Substitutions in a minibinder against a YtkA-like domain-containing protein

The target is a YtkA-like domain-containing protein from Halobacteriovorax, and the sequence shown may be a single domain of it.

Target sequence: MNAILALMIFSLSTLSFANCDVFLEESNTCVAYQWTKGPFLNSGAERNFSELEVRFFDADDATETAIPKEEVEILPWMIMPNMQHGTRPVITTELANGNYLVTEIFLRKMMGWWEIRFVNSSDESVLGSFKVQE

Starting binder, 94 residues: QLDFDIDATIRIIVDDKDDILKGKVTNLKDPDAKVSAELDKKKKTITVKLNDQVQIVNLDDLGLEPEDLPGQTFIFKFDRDGGPFYIKVVFKKA

Predicted complex (target, then binder):
């Protein structure tokens, strides 16, 4: 009884790793992401770069098998009351099977907030985003 | 992008030779609007104009250097009768 309960709890814990951190509605695609460095590494005049790992999978695929999304640009975007802007170009490297490492991400805390945007490279539409938090 | 209806687009080519870099208007919905953008690398300012209205942004206030600008896009909001006017400034490497 207790061993079966413990196994079911452990199985439920592994199932809780379903990682649809961002939903891209137009393509029914989930994004799982993790900061492997950062997000905020700069105070004052420092120029340190953050790193973000990104995986795409079909929202209906219970196995969460990674799928490539070469048409999706991943970029930081700064939002302020009267101005919005990007940052220097990032570098996106495909690690394997729809897993991507985004490097050279330059973020600095300032008035407003940063987003990471997932953008359709063909028409520049914003497919989804998340707010960068500490 | 889809968050705004962009009224004008201006491209600034950043090179190593010039201290003052004037933008080229690449799209303008209202042909009667006078728009301009300029980067001053010595002052570290971006100056954007819509008719008589001026916005001046000091890069030091944003924690940016002129060499950070290539590849970046800025969107400036100007208030106007009839609603906001959005100017997109795109920086490119020479």
């Amino acid at each position: 009884m207790n061993a079966i309960l413990a196994l079911m709890i452990f199985s439920l814990s592994t199932l809780s790793f379903a990682n649809c951190d961002v939903f891209l509605e137009e393509s029914n695609t989930c994004v799982a992401y993790q900061w492997t460095k950062g997000p905020f590494l700069n105070s004052g005049a420092e120029r340190n770069f953050s790193e973000l790992e990104v995986r795409f999978f079909d929202a209906d695929d219970a196995t969460e098998t990674a799928i490539p999304k070469e048409e999706v640009e991943i970029l930081p975007w700064m939002i302020m009351p009267n101005m919005q802007h990007g940052t220097r170009p990032v570098i996106t490297t495909e690690l394997a099977n729809g897993n991507y490492l985004v490097t050279e991400i330059f973020l600095r805390k300032m008035m407003g907030w940063w987003e990471i945007r997932f953008v359709n490279s063909s028409d520049e539409s914003v497919l989804g985003s998340f707010k960068v938090q500490e | 992008q889809l968050d705004f209806d962009i009224d004008a687009t201006i491209r600034i080519i950043v090179d190593d030779k010039d201290d003052i870099l004037k933008g080229k208007v690449t799209n303008l919905k209202d042909p009667d609007a006078k728009v301009s953008a300029e980067l001053d690398k010595k002052k570290k300012t971006i100056t954007v104009k819509l008719n008589d209205q001026v916005q001046i942004v000091n890069l030091d206030d944003l924690g940016l250097e002129p060499e950070d600008l290539p590849g970046q896009t800025f969107i400036f909001k100007f208030d106007r009768d009839g609603g906001p006017f959005y100017i997109k400034v795109v920086f490119k490497k020479a």

The site centres on the target strand containing M83, Q84 and H85, together with W77 and nearby loops bearing R47, T87, R88 and R108. The binder's seventh strand lies alongside, forming backbone hydrogen bonds with target N82, Q84 and G86. All structures and binding effects described here are computed, not measured. Every substitution is in the binder, and each mutant is compared with the parent sequence, meaning the best design up to that point.

Mutant 1. Binder F4, in a loop, rests against target Q84. Does F4Y damage the interface? Result: No, binding is predicted to hold, and the parent sequence stays. Tyrosine keeps the packing and adds a hydrogen bond to Q84, which may be worth little more than the bonds to water it replaces.

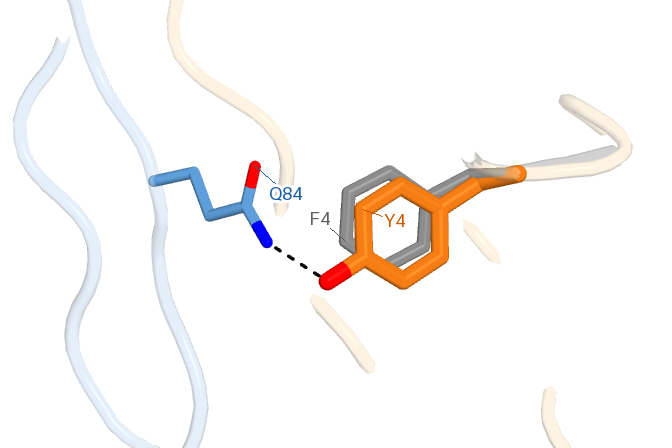
F4Y beside target Q84, with the old side chain in gray, the new one in orange and the target's residues in blue. The close-ups each come from a single predicted structure, whose polar contacts are dashed; the discussion ignores those that don't recur across predictions.

Mutant 2. Binder I56, in the sixth strand, has no lasting contact with the target. Does I56E reduce predicted affinity? Result: No, predicted affinity is about the same, and I56 is retained. Glutamate finds no steady partner either, which probably explains why such a different side chain is tolerated.

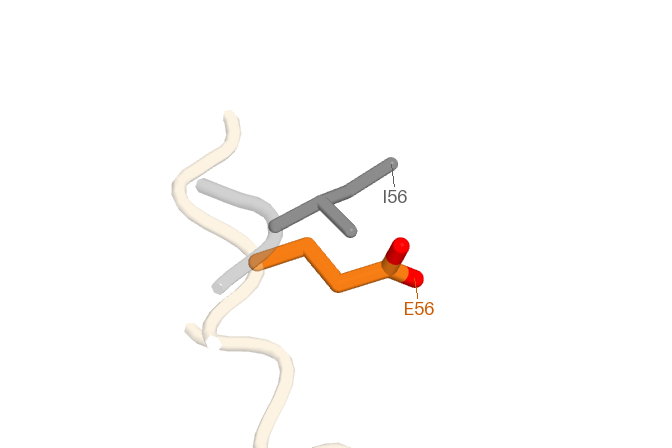
I56E, with no target residue near enough to be drawn.

Mutant 3. Binder G63, in a loop, only grazes target F106 and R108. Is G63D worth making? Result: Not for binding, as no real change is expected, and it is not carried forward. Aspartate lies against R108 and forms a salt bridge with it. The cost of stripping water from the charges may cancel their attraction.

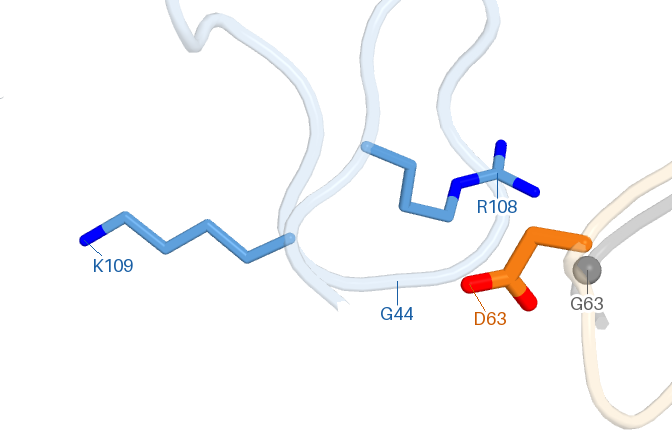
G63D with target G44, R108 and K109.

Mutant 4. Binder K77, in the seventh strand, leans on target N82 and pairs with it backbone to backbone. What would you expect K77Q to do to binding strength, if anything? Result: Probably nothing; predicted binding is similar, and K77 stays. Glutamine loses the packing but keeps the backbone hydrogen bond, suggesting that strand pairing matters more here than the side chain does.

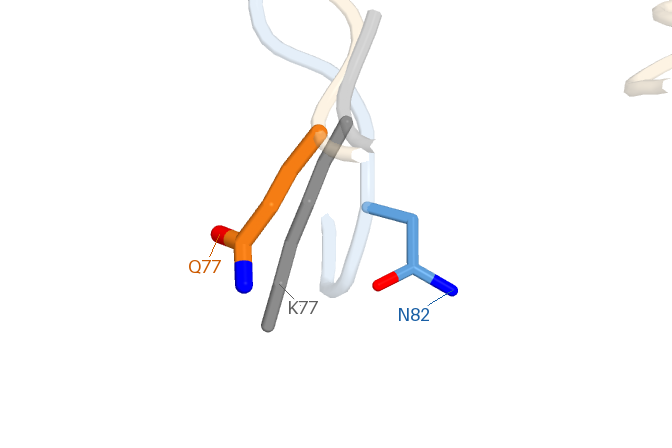
K77Q beside target N82.

Mutant 5. Binder loop residue D68 forms a salt bridge with target R47. In the binder's seventh strand, T73 pairs with the backbone of target G86, and F74 sits against target M83 and H85. What happens to binding with D68S+T73Q+F74Y? Result: It is predicted to weaken, and the set is dropped. The mutant cannot be placed reliably on the target, so its contacts offer no explanation. Removing a charge, replacing a strand-favoring threonine or adding a hydroxyl to a packed ring could each contribute.

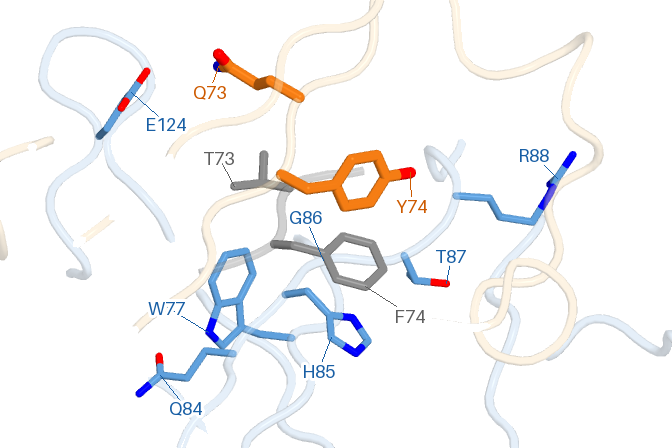
T73Q+F74Y with target W77, Q84 through R88, and E124.

Mutant 6. Binder Q72, in the seventh strand, touches target T87. Would the Q72R mutant be expected to bind less well than the parent sequence? Result: Yes, weaker binding is predicted, and the substitution is discarded. No dependable bound arrangement emerges. One possibility is that a long, positively charged side chain is poorly suited to a spot near target R88.

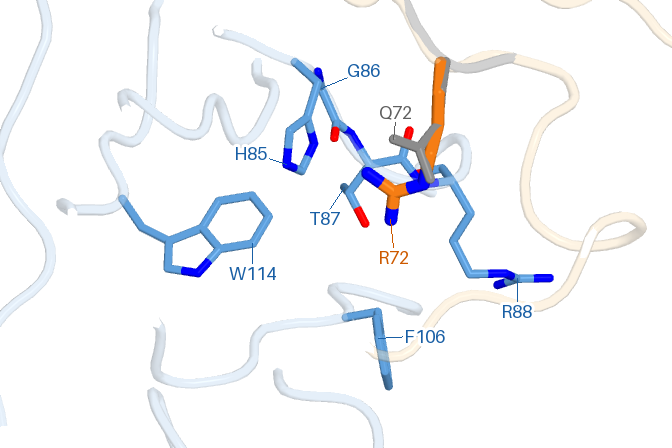
Q72R laid onto the earlier design's pose, with target H85 through R88, F106 and W114.

Mutant 7. Binder G63 has no side chain and makes only glancing contact with target F106 and R108. Can you tell whether G63Y harms the interface? Result: It is predicted to benefit binding, and this mutant becomes the parent sequence. Tyrosine settles against target G44 and R108, so its broad ring plausibly covers surface that glycine leaves open.

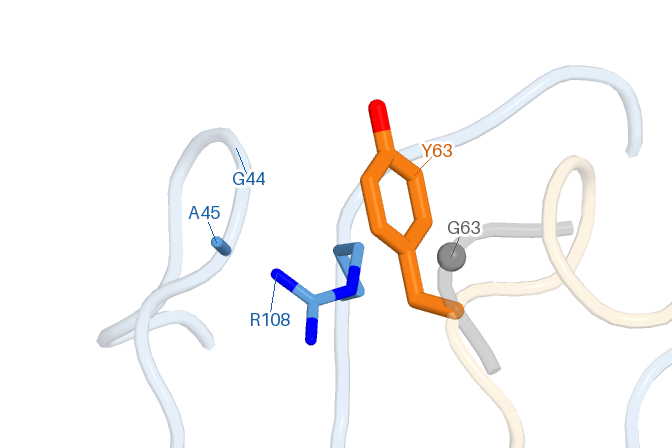
G63Y with target G44, A45 and R108.

Mutant 8. Binder Q72 still lies against target T87. Does Q72M lower computed affinity for the target? Result: No, it raises predicted affinity greatly, and M72 joins Y63 in the parent sequence. Methionine contacts target H85 as well as T87. Elsewhere, binder D68 gains packing against target R88, while binder Y63 loses its contact with target G44. A flexible, nonpolar side chain probably fits the histidine ring and threonine methyl group better than a polar amide does.

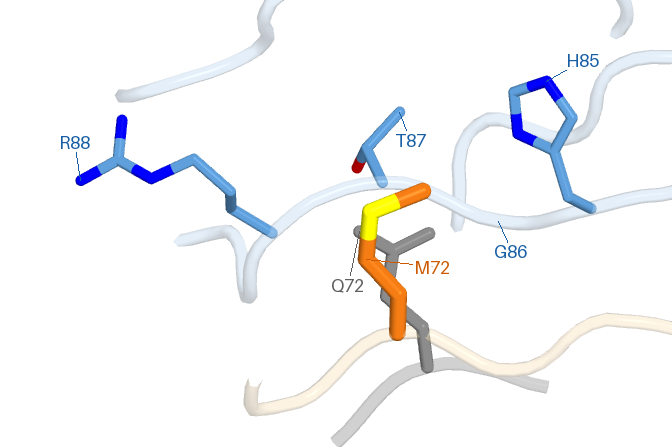
Q72M with target H85, G86, T87 and R88.

Mutant 9. Binder M72 nestles against target H85 and T87. Is M72D worthwhile? Result: Probably not; binding is predicted to fall, so M72 remains. Aspartate touches target G86 and T87 and hydrogen-bonds to their backbone, but the H85 contact goes, as does the packing of binder D68 against target R88. The new polar bonds apparently fail to repay the lost packing.

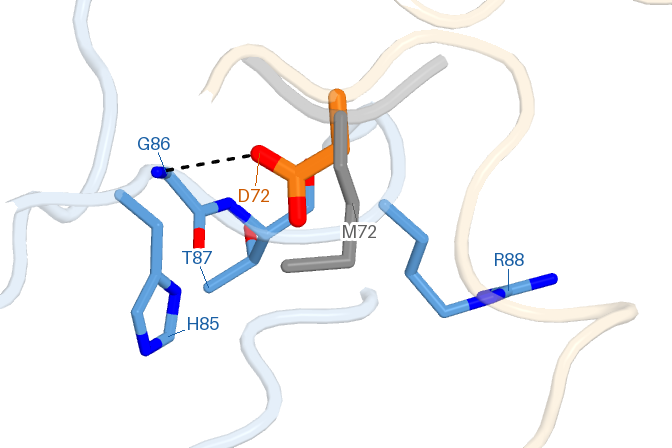
M72D with target H85, G86, T87 and R88.

Mutant 10. Binder Y63 now rests on target R108. What effect, if any, would you expect from the reversal Y63G? Result: Probably none; computed binding is about equal, and the parent sequence keeps Y63. Glycine hydrogen-bonds to R108 through its backbone. The ring's earlier advantage seems to have faded with M72 present, perhaps because it no longer reaches target G44.

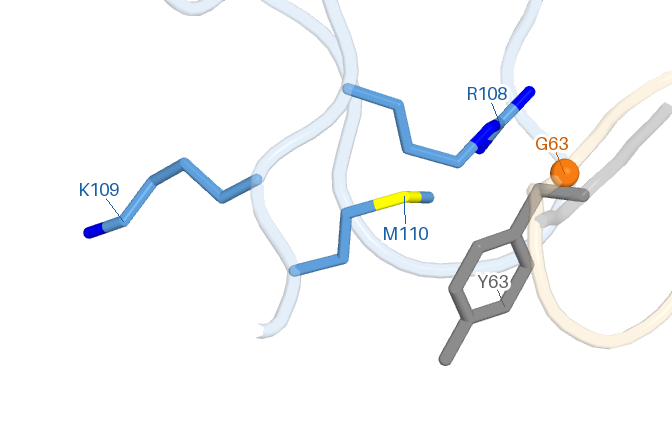
Y63G with target R108, K109 and M110.

Mutant 11. In the binder's loops, Q1 hydrogen-bonds to target S129 and L62 lies against target M80 and M83. Binder strand residue F74 contacts target M83 and H85. What happens if we go with Q1Y+L62S+F74L? Result: Predicted binding gets much weaker, and none of these is kept. Binder Y1 merely brushes target V126, binder S62 skims target R108 and M110, and binder L74 holds only H85. Binder Y63 picks up target G44 and A45, while binder D68 loses its packing with target R88. Reduced hydrophobic cover over M83 is a plausible cause, though no single substitution can be blamed.

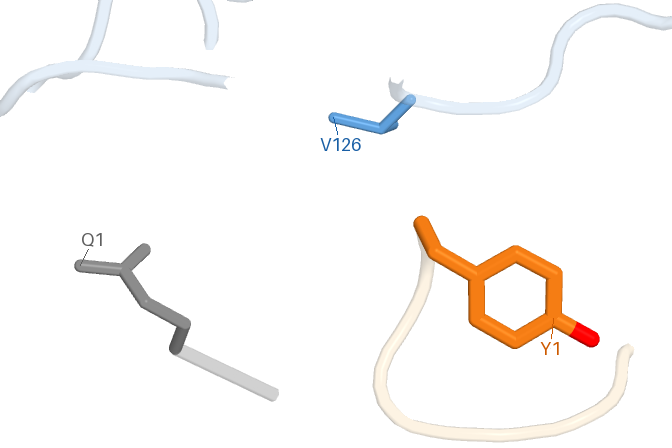
Q1Y near target V126, with the old binder laid onto the new pose.

Mutant 12. Binder loop residue L2 lightly touches target R117, and binder Y63 rests on target R108. Binder I75, in the seventh strand, presses against target W77 and pairs with the backbone of target Q84. Would poorer binding be expected from L2M+Y63E+I75W? Result: Yes, much weaker binding is predicted, and the parent sequence stands. Binder M2 grazes target E124, binder E63 adds a salt bridge while staying against R108, and binder W75 keeps isoleucine's contacts. Binder L62 also gains target M110. These contacts do not explain the drop. Tryptophan may be too bulky beside W77, but it is not tested alone.

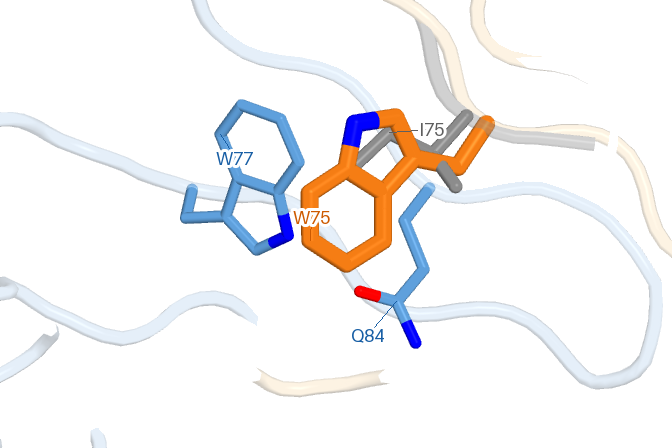
I75W with target W77 and Q84.

Mutant 13. In the binder's loops, D3 has no steady partner, F4 sits against target Q84, and Y63 against target R108. Does D3N+F4P+Y63G damage the interface? Result: No, binding is predicted to benefit, and all three enter the parent sequence. Binder N3 meets target V126, while binder P4 only brushes Q84 and binder G63 skims target R47, F106, R108 and M110. Binder Q1 gains a backbone hydrogen bond to Q84, and binder L2 tucks against target I79 and W113, although binder D68 loses packing with target R88. Since Y63G alone changes little, the gain may come from a repositioned N-terminus, possibly stiffened by proline, but the individual contributions are unresolved.

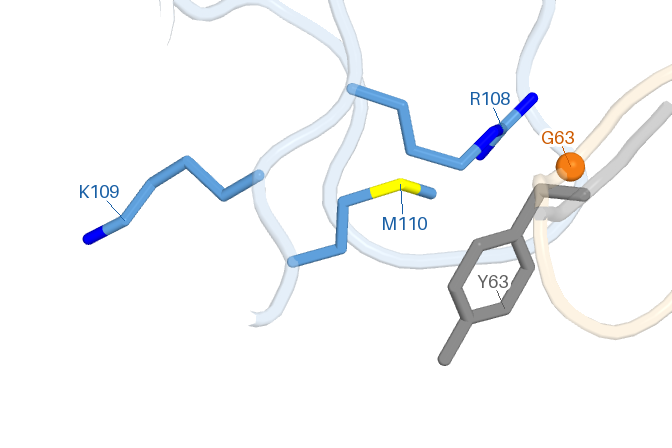
Y63G with target R108, K109 and M110.

Mutant 14. Binder D68 now forms salt bridges with target R47 and R88. Does D68E reduce computed affinity? Result: Yes, predicted affinity falls sharply, and D68 is kept. Glutamate bridges only to R47, and a new backbone hydrogen bond from binder G63 to target R108 does not make up the difference. The charge is unchanged, so the extra methylene probably moves the carboxylate out of position to engage both arginines.

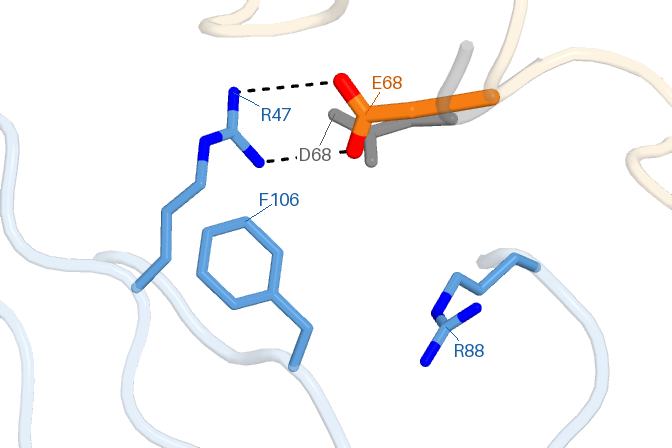
D68E with target R47, R88 and F106.

Mutant 15. Binder M72 remains in contact with target H85 and T87. Is M72E worth making? Result: Probably not; a large loss of binding is predicted, and methionine stays. Glutamate lies along target G86, T87 and R88 and hydrogen-bonds to the T87 backbone, but gives up H85. As with aspartate, a charged group seems a poor exchange for nonpolar packing, even with an arginine nearby.

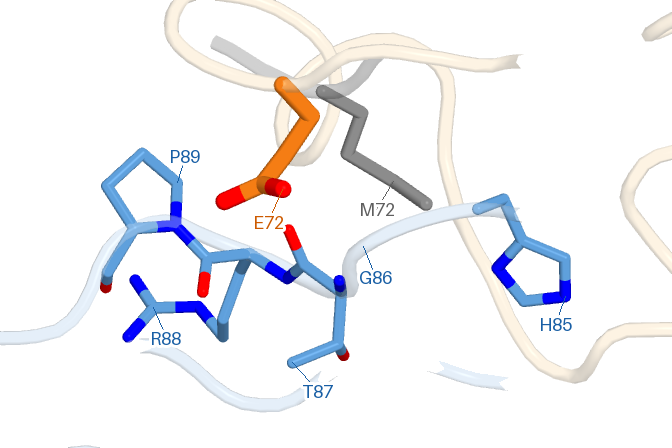
M72E with target H85 through P89.

Mutant 16. Binder I75 leans on target W77 and pairs with the backbone of target Q84. What would you expect I75T to do to binding strength? Result: It is predicted to weaken binding greatly, so I75 is retained. Threonine preserves the backbone bond but loses the W77 contact. Both residues are beta-branched and suit strands, which points to lost hydrophobic packing against the indole ring as the likely cause.

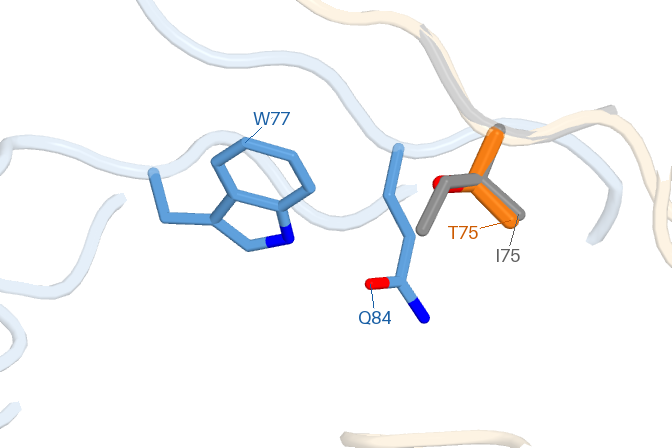
I75T with target W77 and Q84.

Mutant 17. Binder Q1 hydrogen-bonds through its backbone to target Q84. What happens to binding with Q1T? Result: Nothing much is predicted to change, and Q1 stays. Threonine makes only faint contact with target E115, R117 and S129, and binder L2 loses its packing against target I79 and W113. These N-terminal contacts therefore appear dispensable, which cautions against crediting them with the gain in mutant 13.

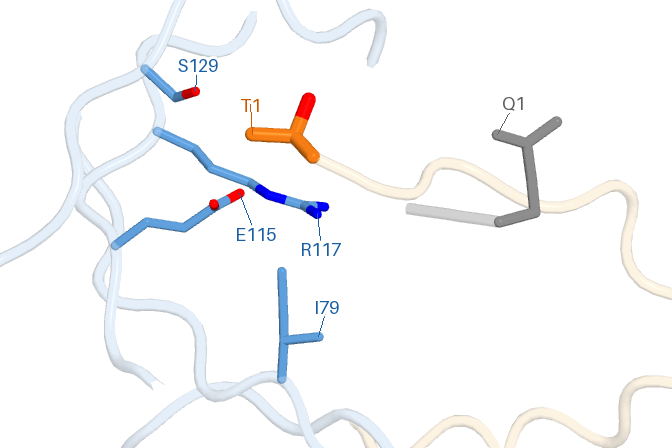
Q1T with target I79, E115, R117 and S129, the old binder laid onto the new pose.

The best design of the series is mutant 13, which differs from the start by D3N+F4P+Q72M, position 63 having returned to glycine. It is predicted to bind far better than the starting binder, and its interface is modelled with confidence.

Final binder sequence: QLNPDIDATIRIIVDDKDDILKGKVTNLKDPDAKVSAELDKKKKTITVKLNDQVQIVNLDDLGLEPEDLPGMTFIFKFDRDGGPFYIKVVFKKA

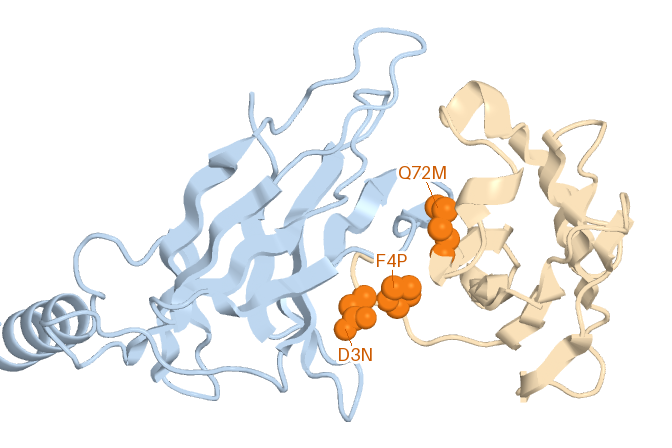
The whole final complex, with the target in pale blue, the binder in pale orange and the side chains that differ from the start as orange spheres.

For this target, the predictions favor a binder strand whose backbone at positions 73, 75 and 77 pairs with target G86, Q84 and N82, supported by well-fitted side chains. The clearest preferences are methionine at binder position 72 against target H85 and T87, isoleucine at 75 against target W77, and the short acidic side chain of aspartate at 68 to engage target R47 and R88. Binder V57, L62, F74 and F76 form a hydrophobic cluster around target M83 that looks worth preserving, although none is tested singly. N3 and P4 are favored as a set with G63 in the binder, while its positions 1, 56 and 77 tolerate the single substitutions tried, and the value of tyrosine at 63 depends on the surrounding sequence.

The predictions disfavor a charge of either sign at binder position 72, a small polar residue at 75 and a longer acid at 68. They also argue against trading nonpolar packing for extra hydrogen bonds, or assuming that an added salt bridge will improve predicted binding.